The target was a phage tail protein from Burkholderiales, possibly a single domain of it, and the binder was an 89-residue helical minibinder.

Target sequence: MNVTINTTPTQQIIAAAVREAEVIDGAGRAIKLRKPGVLAQFRLVEAVGDAAKNAVYMGMCMPLLFVASIDGEDVEPIARKSELEALINRLGEEGVAAIMAKVDEVFGASDPEADKAALKKSQQPPQ

Starting binder sequence: SEEVKILIALLSLSLEQMLDILIEYMDSGDGDGDELYEKFLSVLSEIFKILIKAKSSASDEEDREEIEELLDRTFDIQIKIWIRMWKNQ

The two are predicted to dock like this:
């Protein structure tokens, strides 16, 4: 039985549409996550250069683009490889693990049928 | 702009076909191996680069919006793959 006020249905719908989340990592840091825009992905590929060809390396780096703030302080967009590495060092194993788990929970549950429907719309020119 | 519209349609079809294959692979017994996922990521990276270049060349705002939608779909597929590969670790 809940004795605490949960979010309203309207707030739940808005949160799902925006795709924001928070997680407390093993070090006690409050990490706020937001789905990055496509420009952030482009900048990451440019920042890491040839390392972008390494799919394992890119898979380890991409969850970090979801980090919007740590303990209420906004995180600057990543523009250089050194900034990415500094963020990894700041978060450590506990921070990165918490981020990856939350990204899986909130952003990994996309509906494949909705994705296919969206792609089929792009195959049809407007009339 | 007709060249851009054709490109959008072709890339959208390619992404749909890749998504179909990906879903089947993830559901199969082979979905625990990362080799196909790495090939998909390589192709998706090339599609992403093509879409970025097409967006910079497009003069029609409607075409730019469609390209942005395809970039979002490409990114969503990449996220599915990365999460699956992470779970395979």
């Amino acid at each position: 039985m809940n004795v605490t006020i949960n979010t309203t249905p309207t707030q739940q719908i808005i949160a799902a549409a925006v795709r924001e989340a928070e997680v407390i990592d093993g070090a006690g840091r409050a990490i706020k996550l937001r789905k990055p825009g496509v420009l952030a992905q482009f900048r990451l590929v440019e920042a890491v250069g040839d390392a972008a060809k390494n799919a394992v390396y890119m898979g380890m780096c991409m969850p970090l683009l979801f980090v919007a703030s740590i303990d209420g302080e906004d995180v600057e967009p990543i523009a250089r490889k050194s900034e990415l590495e500094a963020l990894i060092n700041r978060l450590g194993e506990e921070g990165v693990a918490a981020i990856m788990a939350k990204v899986d929970e909130v952003f990994g549950a996309s509906d494949p049928e909705a994705d296919k429907a969206a792609l089929k719309k792009s195959q049809q020119p407007p009339q | 702009s007709e060249e851009v519209k054709i490109l959008i349609a072709l890339l959208s079809l390619s992404l749909e076909q890749m998504l179909d294959i990906l879903i089947e692979y993830m559901d199969s017994g082979d979905g625990d191996g990362d080799e196909l996922y790495e090939k998909f990521l390589s192709v998706l990276s090339e599609i992403f680069k093509i879409l970025i270049k097409a967006k910079s060349s497009a003069s029609d705002e409607e075409d730019r919006e469609e390209i942005e939608e395809l970039l979002d779909r490409t990114f969503d597929i990449q996220i599915k793959i990365w999460i699956r590969m992470w779970k395979n670790q």

The site on the target was mostly helical, with a largely nonpolar face (V38, F42, M62, F66, M100) and a more charged stretch running from D104 to Q123. All structures were modeled, and every binding outcome was a prediction drawn from the modeled interface rather than a measurement.

The first step, L15->M + E16->I + F48->Y, was computed to bind the target more tightly. On binder helix 1, M15 kept the leucine's contact with target L119. I16 gave up a salt bridge to target K120 and a hydrogen bond to Q123, and lay against K116, L119 and K120. On helix 2, the new hydroxyl of Y48 allowed a hydrogen bond to the backbone of target V38, although contact with F42 was lost. The three edits were carried forward together, their separate shares unknown.

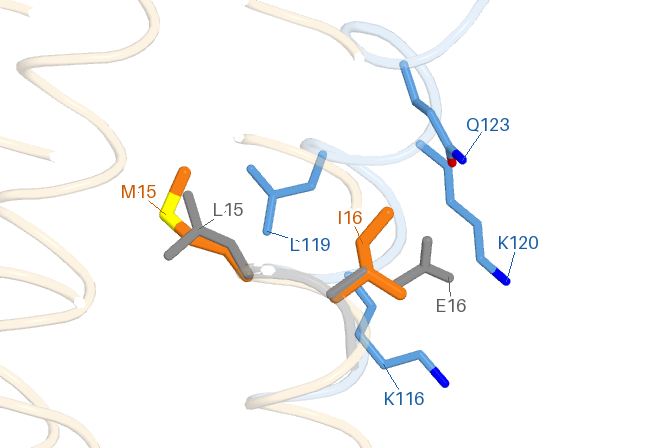
E16->I and L15->M beside target K116, L119, K120 and Q123, with old side chains in gray, new ones in orange and target residues in blue. Only one of the repeated predictions is pictured each time, with dashes for its possible hydrogen bonds; the text follows the consensus of the predictions, so the two can differ.

For predicted binding, L19->N on helix 1 was strongly detrimental. The leucine had rested against target D115 and K116, and with asparagine no reliable bound arrangement emerged. Charged side chains have nonpolar stems, which a leucine probably covers better than a small polar amide.

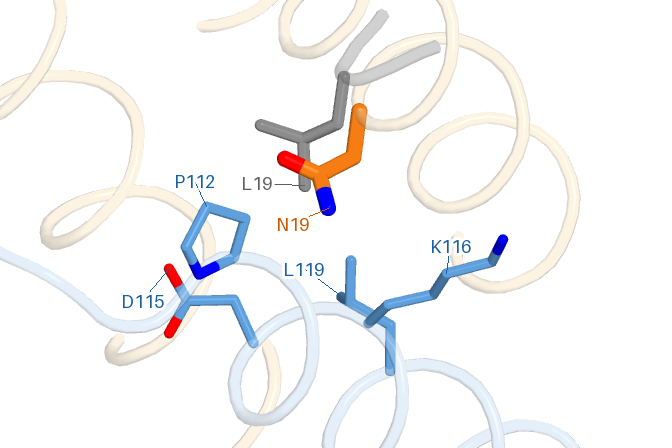
L19->N beside target P112, D115, K116 and L119.

Next to the best design so far, the S12->R + I16->E + W82->Y variant was predicted to bind better. On helix 1, R12 kept the serine's contacts with target L119 and Q123 and added hydrogen bonds to S122 and the L119 backbone. The restored E16 touched only L119. On helix 3, Y82 covered target M58 as well as the G59 and M62 that tryptophan had reached. All three edits were retained, though the gain could not be assigned to any one.

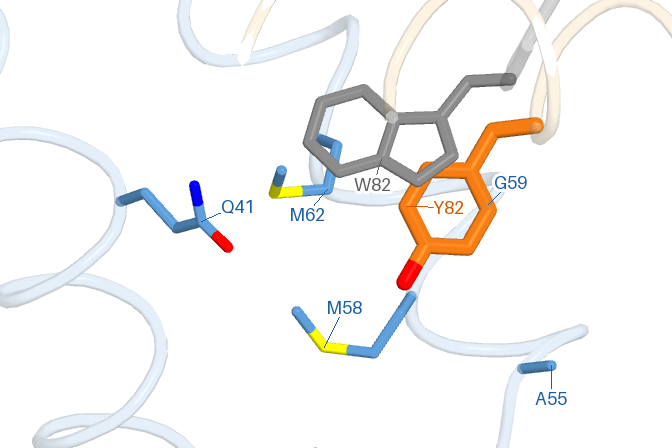
W82->Y beside target Q41, A55, M58, G59 and M62.

Modeling of I79->L, on helix 3, gave weaker binding. The isoleucine had contacted target M62 and F66, whereas leucine exchanged M62 for V103, and binder Q78 also lost M62. Since the two side chains are equal in size, the position of the branch probably determined the fit.

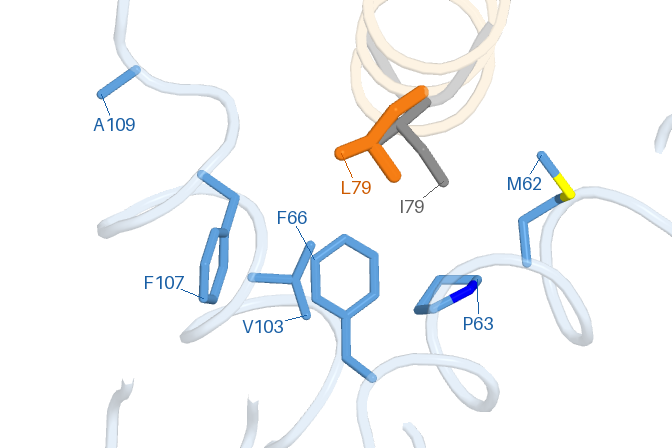
I79->L beside target M62, F66 and V103.

The edit Y82->F was detrimental to computed binding. Phenylalanine met the same target residues as tyrosine (M58, G59 and M62), but binder I79 lost target M62 and binder W86 lost A97. The hydroxyl may have helped seat helix 3, although no hydrogen bond from it was evident.

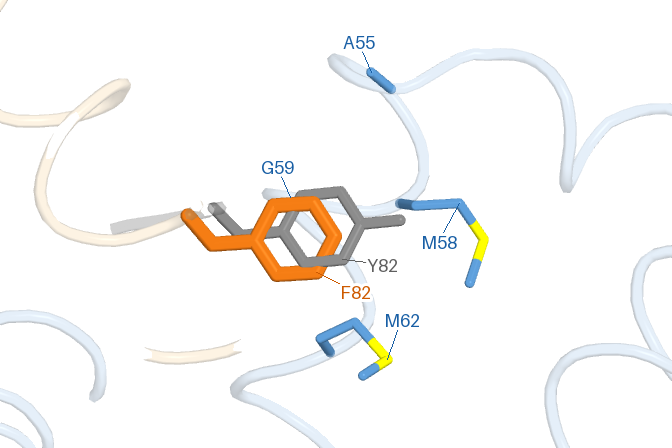
Y82->F beside target A55, M58, G59 and M62.

The L19->I + Y48->F + K87->L variant was expected to bind far worse than the best design so far, and it could not be placed on the target with confidence. The edits reshaped the side chain facing target D115 and K116, removed the hydroxyl from a residue bonded to the V38 and F42 backbones, and deleted the charge paired with D104. Any of these could have contributed.

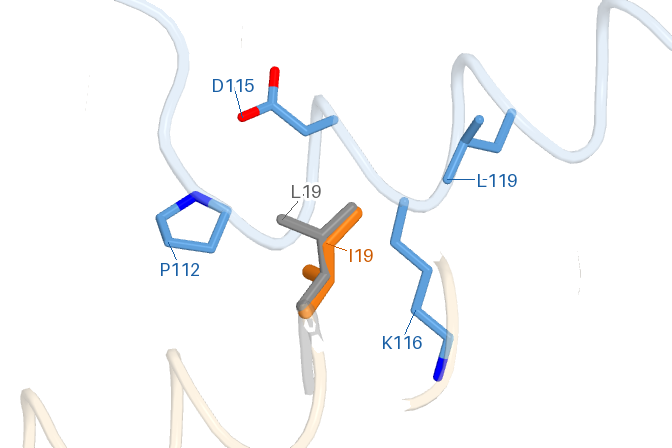
L19->I beside target P112, D115, K116 and L119.

For I23->H + K80->G + Y82->N, the computed result was much weaker binding, again without a dependable model of the complex. Binder I23 had lain against target P112 and E113, K80 had formed a salt bridge with D115, and Y82 had covered M58, G59 and M62. Loss of nonpolar surface, loss of a charge and a helix-weakening glycine were all plausible causes.

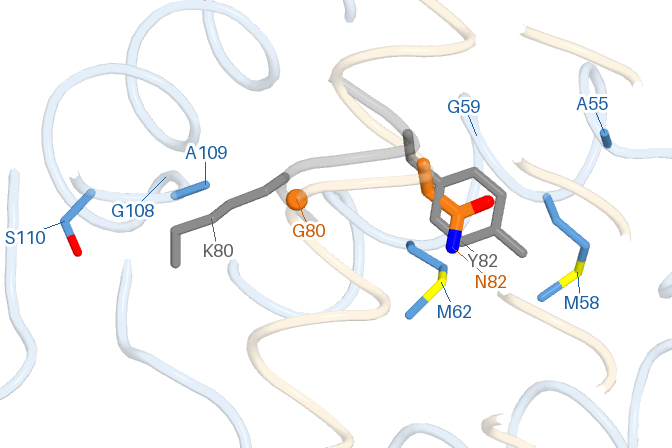
Y82->N and K80->G beside target M58, G59, M62, G108 and S110.

In the prediction, I79->W was highly detrimental and left the binding geometry uncertain. The space that isoleucine filled against target M62 and F66 was probably too small for an indole ring. Together with the leucine result, this suggested a close fit at binder position 79.

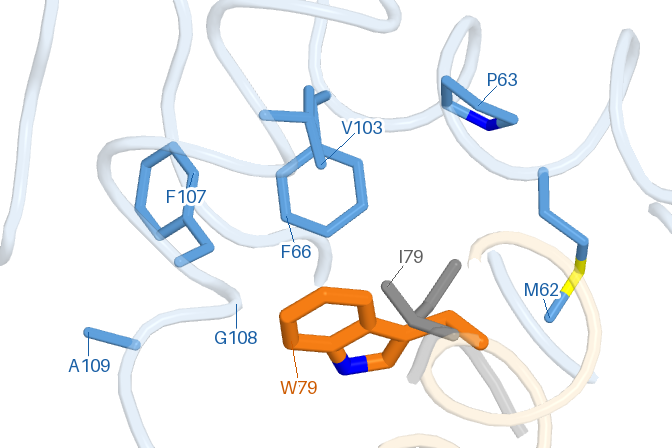
I79->W beside target M62, P63, F66 and V103.

Compared with the best design so far, the K55->L variant was modeled as the better binder. This helix 2 lysine had only grazed target V38, and the leucine made no consistent contact with the target, so the contacts did not explain the gain. An indirect effect on the binder's own helices was possible. The edit was carried forward.

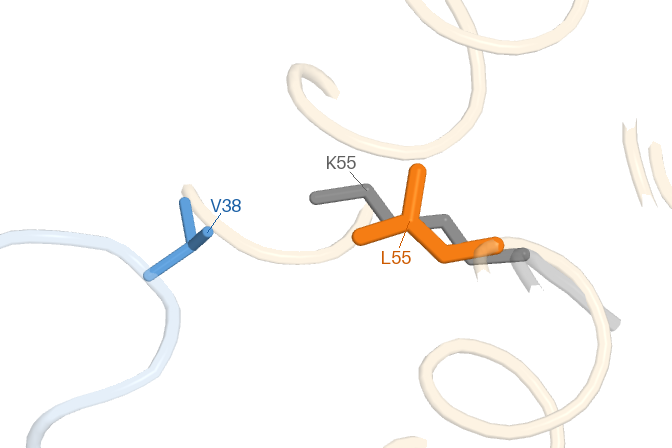
K55->L beside target V38.

The calculation for L19->I + K80->R + Y82->K gave much weaker binding and no trustworthy placement of the binder. Arginine preserved the charge that had paired with target D115, but with a bulkier tip, while lysine replaced the ring on target M58, G59 and M62 with a flexible, charged chain. L19->I, facing target D115 and K116, had now appeared in two large losses, but never alone.

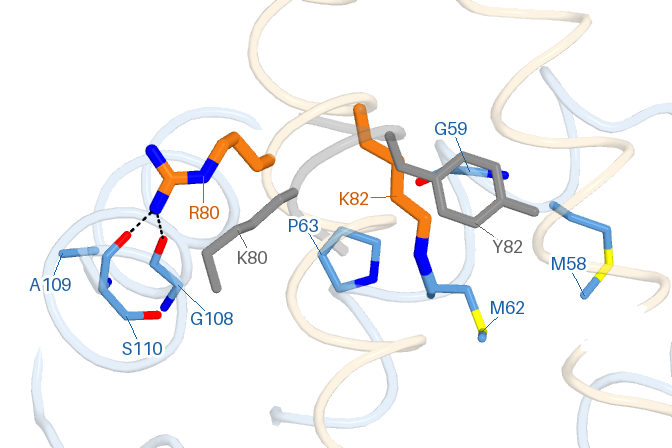
K80->R and Y82->K beside target M58, G59, M62, G108 and S110.

For modeled binding, L41->K on helix 2 was strongly detrimental. The leucine had made only marginal contact with target A55, and the lysine brushed A52 and K53 as the whole binder shifted. Binder Y48 lost both backbone hydrogen bonds and its contact with target Q41, and new contacts elsewhere did not compensate. A positive charge near target K53, or disturbed packing within the binder, may have driven the movement.

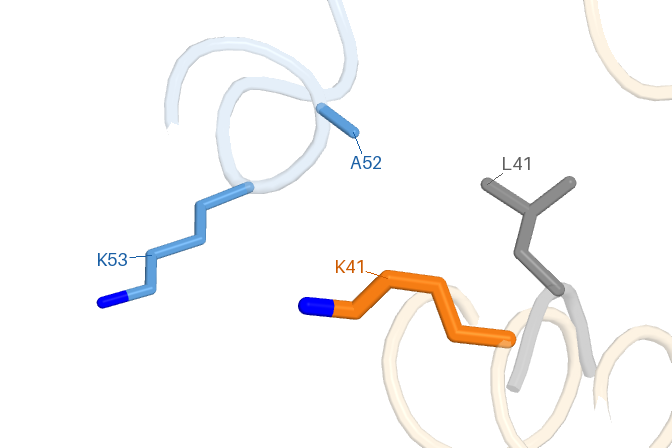
L41->K beside target A52 and K53, with the old binder overlaid on the new pose.

Against the best design so far, the E16->I variant was predicted to bind better. The glutamate had touched only target L119, whereas isoleucine also reached K116 and K120, and binder K80 gained a hydrogen bond to target S110. Despite the two nearby lysines, covering their stems appeared to be worth more than offering an opposite charge. The edit was kept, and its benefit here suggested that the earlier return to glutamate had been offset by the edits accompanying it.

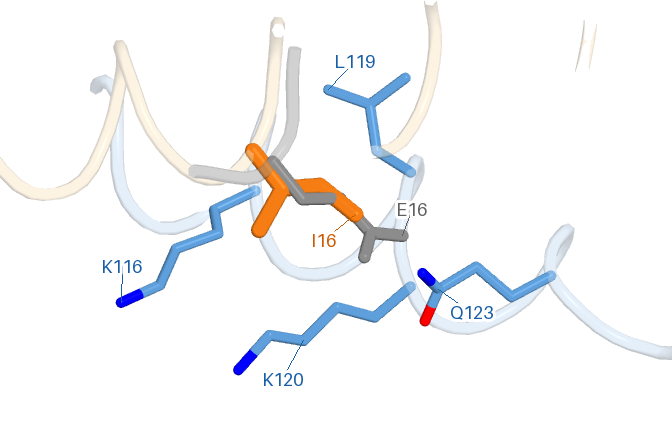
E16->I beside target K116, L119, K120 and Q123.

Applied to this updated design, Y82->F was computed to weaken binding. The ring still lay on target M58, G59 and M62, and the contacts offered no explanation. The preference for tyrosine had nevertheless held in two backgrounds.

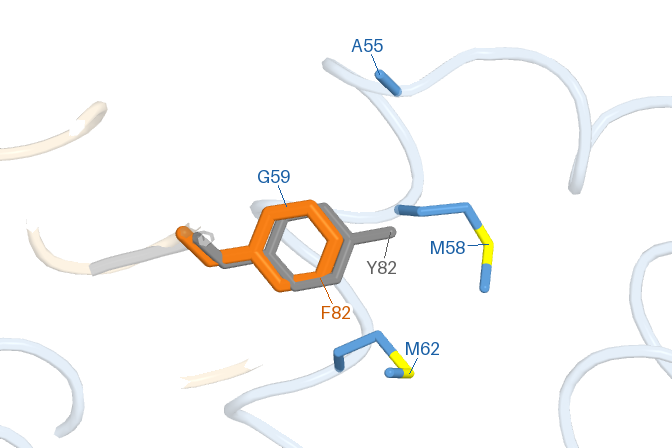
Y82->F beside target A55, M58, G59 and M62.

In the same background, I79->L was detrimental to predicted binding. Leucine again traded target M62 for V103, and binder Q78 again lost M62. A new contact between binder Y82 and target A55 did not make up the difference, which supported the inference that isoleucine's shape suited the surface at M62.

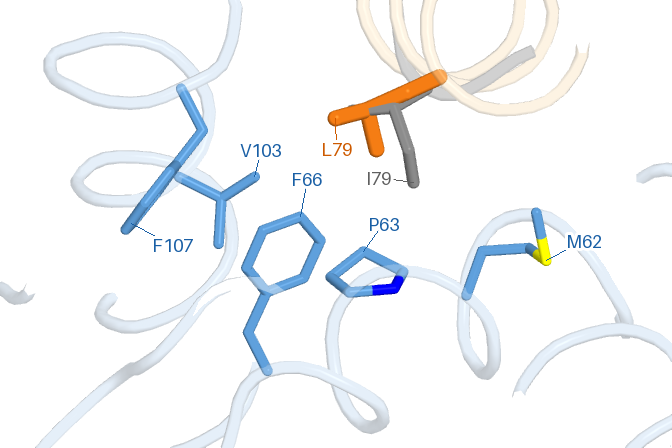
I79->L beside target M62, F66 and V103.

Relative to the best design so far, the I79->L + I83->F + K87->R variant was expected to bind far worse. Binder L79 lost target M62, F83 added P63 and M100 to the isoleucine's contacts with V103 and D104, and R87 maintained the salt bridge to D104. The loss exceeded that of I79->L alone, so one or both of the other edits probably added to it. The larger ring may have crowded helix 3 against the target.

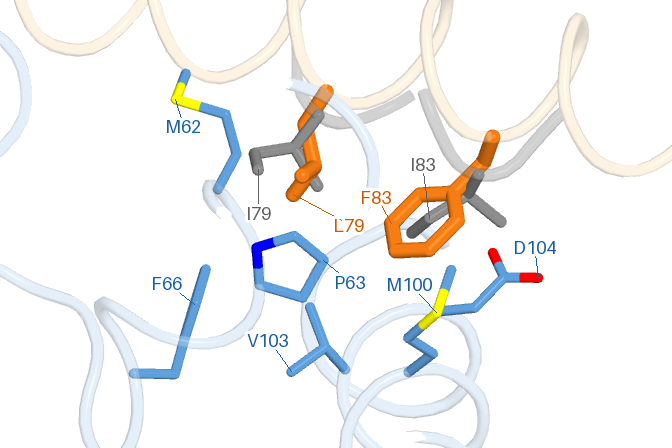
I83->F and I79->L beside target M62, P63, F66, M100, V103 and D104.

Computed binding for E69->L, on helix 3, was essentially unaltered. The glutamate's hydrogen bond to target S122 gave way to leucine contacts with target P9 and Q12, while binder R12 bonded to S122 and binder E65 to target T10. The exchanges apparently balanced, and E69 was retained.

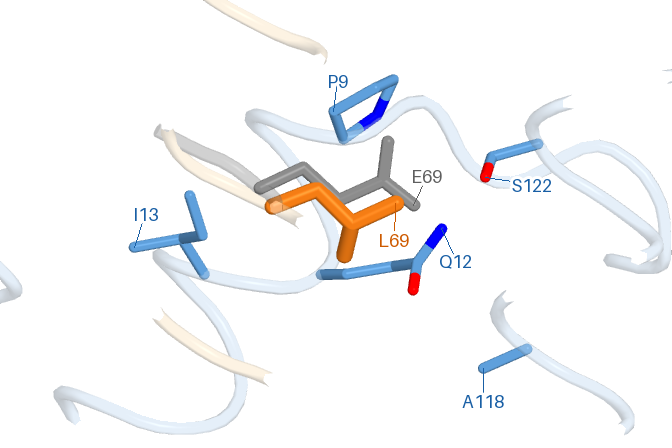
E69->L beside target P9, Q12 and S122.

For predicted binding, L71->T on helix 3 was severely detrimental. Threonine kept the leucine's contact with target V38 and added F42, so the contacts alone did not account for the loss. Its smaller, polar side chain may have suited this nonpolar patch poorly, and threonine is also less favorable in a helix.

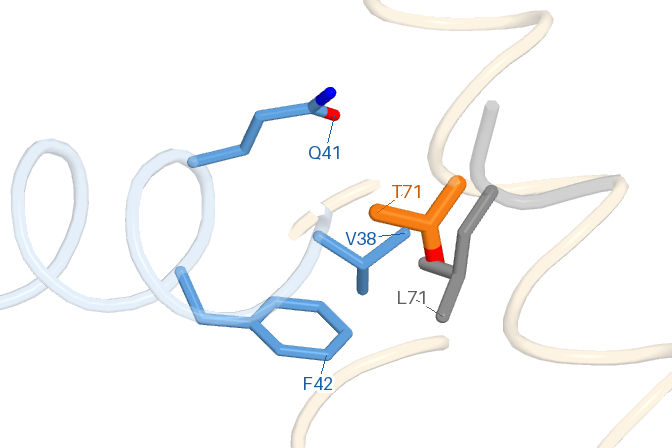
L71->T beside target V38, Q41 and F42.

Next to the best design so far, the L19->N + K80->S + I83->F variant was modeled to bind far worse. Binder N19 exchanged target D115 for P112. S80 formed a hydrogen bond to the target S110 backbone but lacked the lysine's salt bridge to D115 and its contacts with D111 and P112, and F83 lost V103. L19->N had been highly damaging alone, so the cost of the other two edits could not be established.

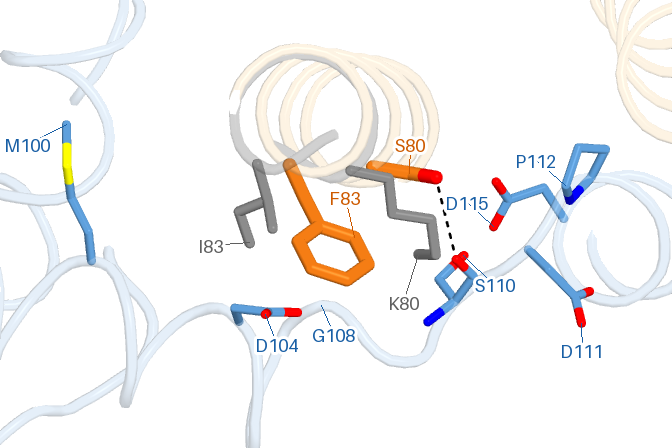
K80->S and I83->F beside target D104, S110, D111, P112 and D115.

The best design overall carried S12->R + L15->M + E16->I + F48->Y + K55->L + W82->Y. It was predicted to bind far better than the starting design, with a confidently modeled interface.

Final binder sequence: SEEVKILIALLRLSMIQMLDILIEYMDSGDGDGDELYEKFLSVLSEIYKILIKALSSASDEEDREEIEELLDRTFDIQIKIYIRMWKNQ

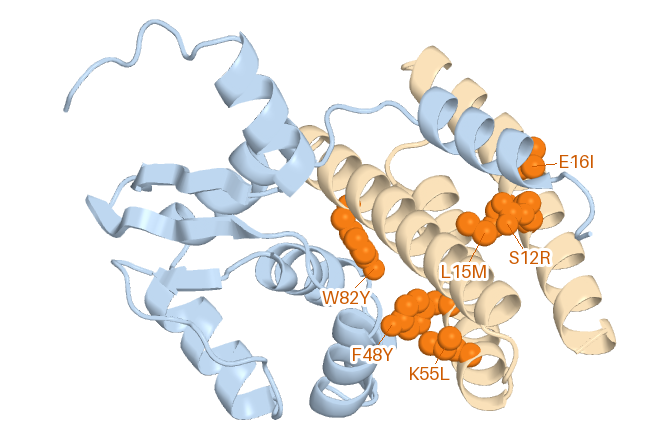
The whole final complex, with the target in pale blue, the binder in pale orange and side chains that differ from the start as orange spheres.

Overall, the predictions favored closely fitted nonpolar side chains with well-placed polar groups around them. On binder helix 1, they favored isoleucine at 16 and leucine at 19 against target D115, K116, L119 and K120, despite the charges there. On helix 3, they favored leucine at 71 against target V38, isoleucine at 79 against M62 and F66, and tyrosine at 82 over M58, G59 and M62. Leucine was also preferred to lysine at binder positions 41 and 55, although neither made much direct contact.

Other features of the favored interface were never tested singly. These included binder R12 and Y48 hydrogen-bonding to the target backbone, M15 on target L119, I83 on V103, and K80 and K87 paired with target D115 and D104. The predictions argued against asparagine at binder position 19, threonine at 71, leucine or tryptophan at 79, and removal of the hydroxyl at 82, while position 69 accepted either glutamate or leucine.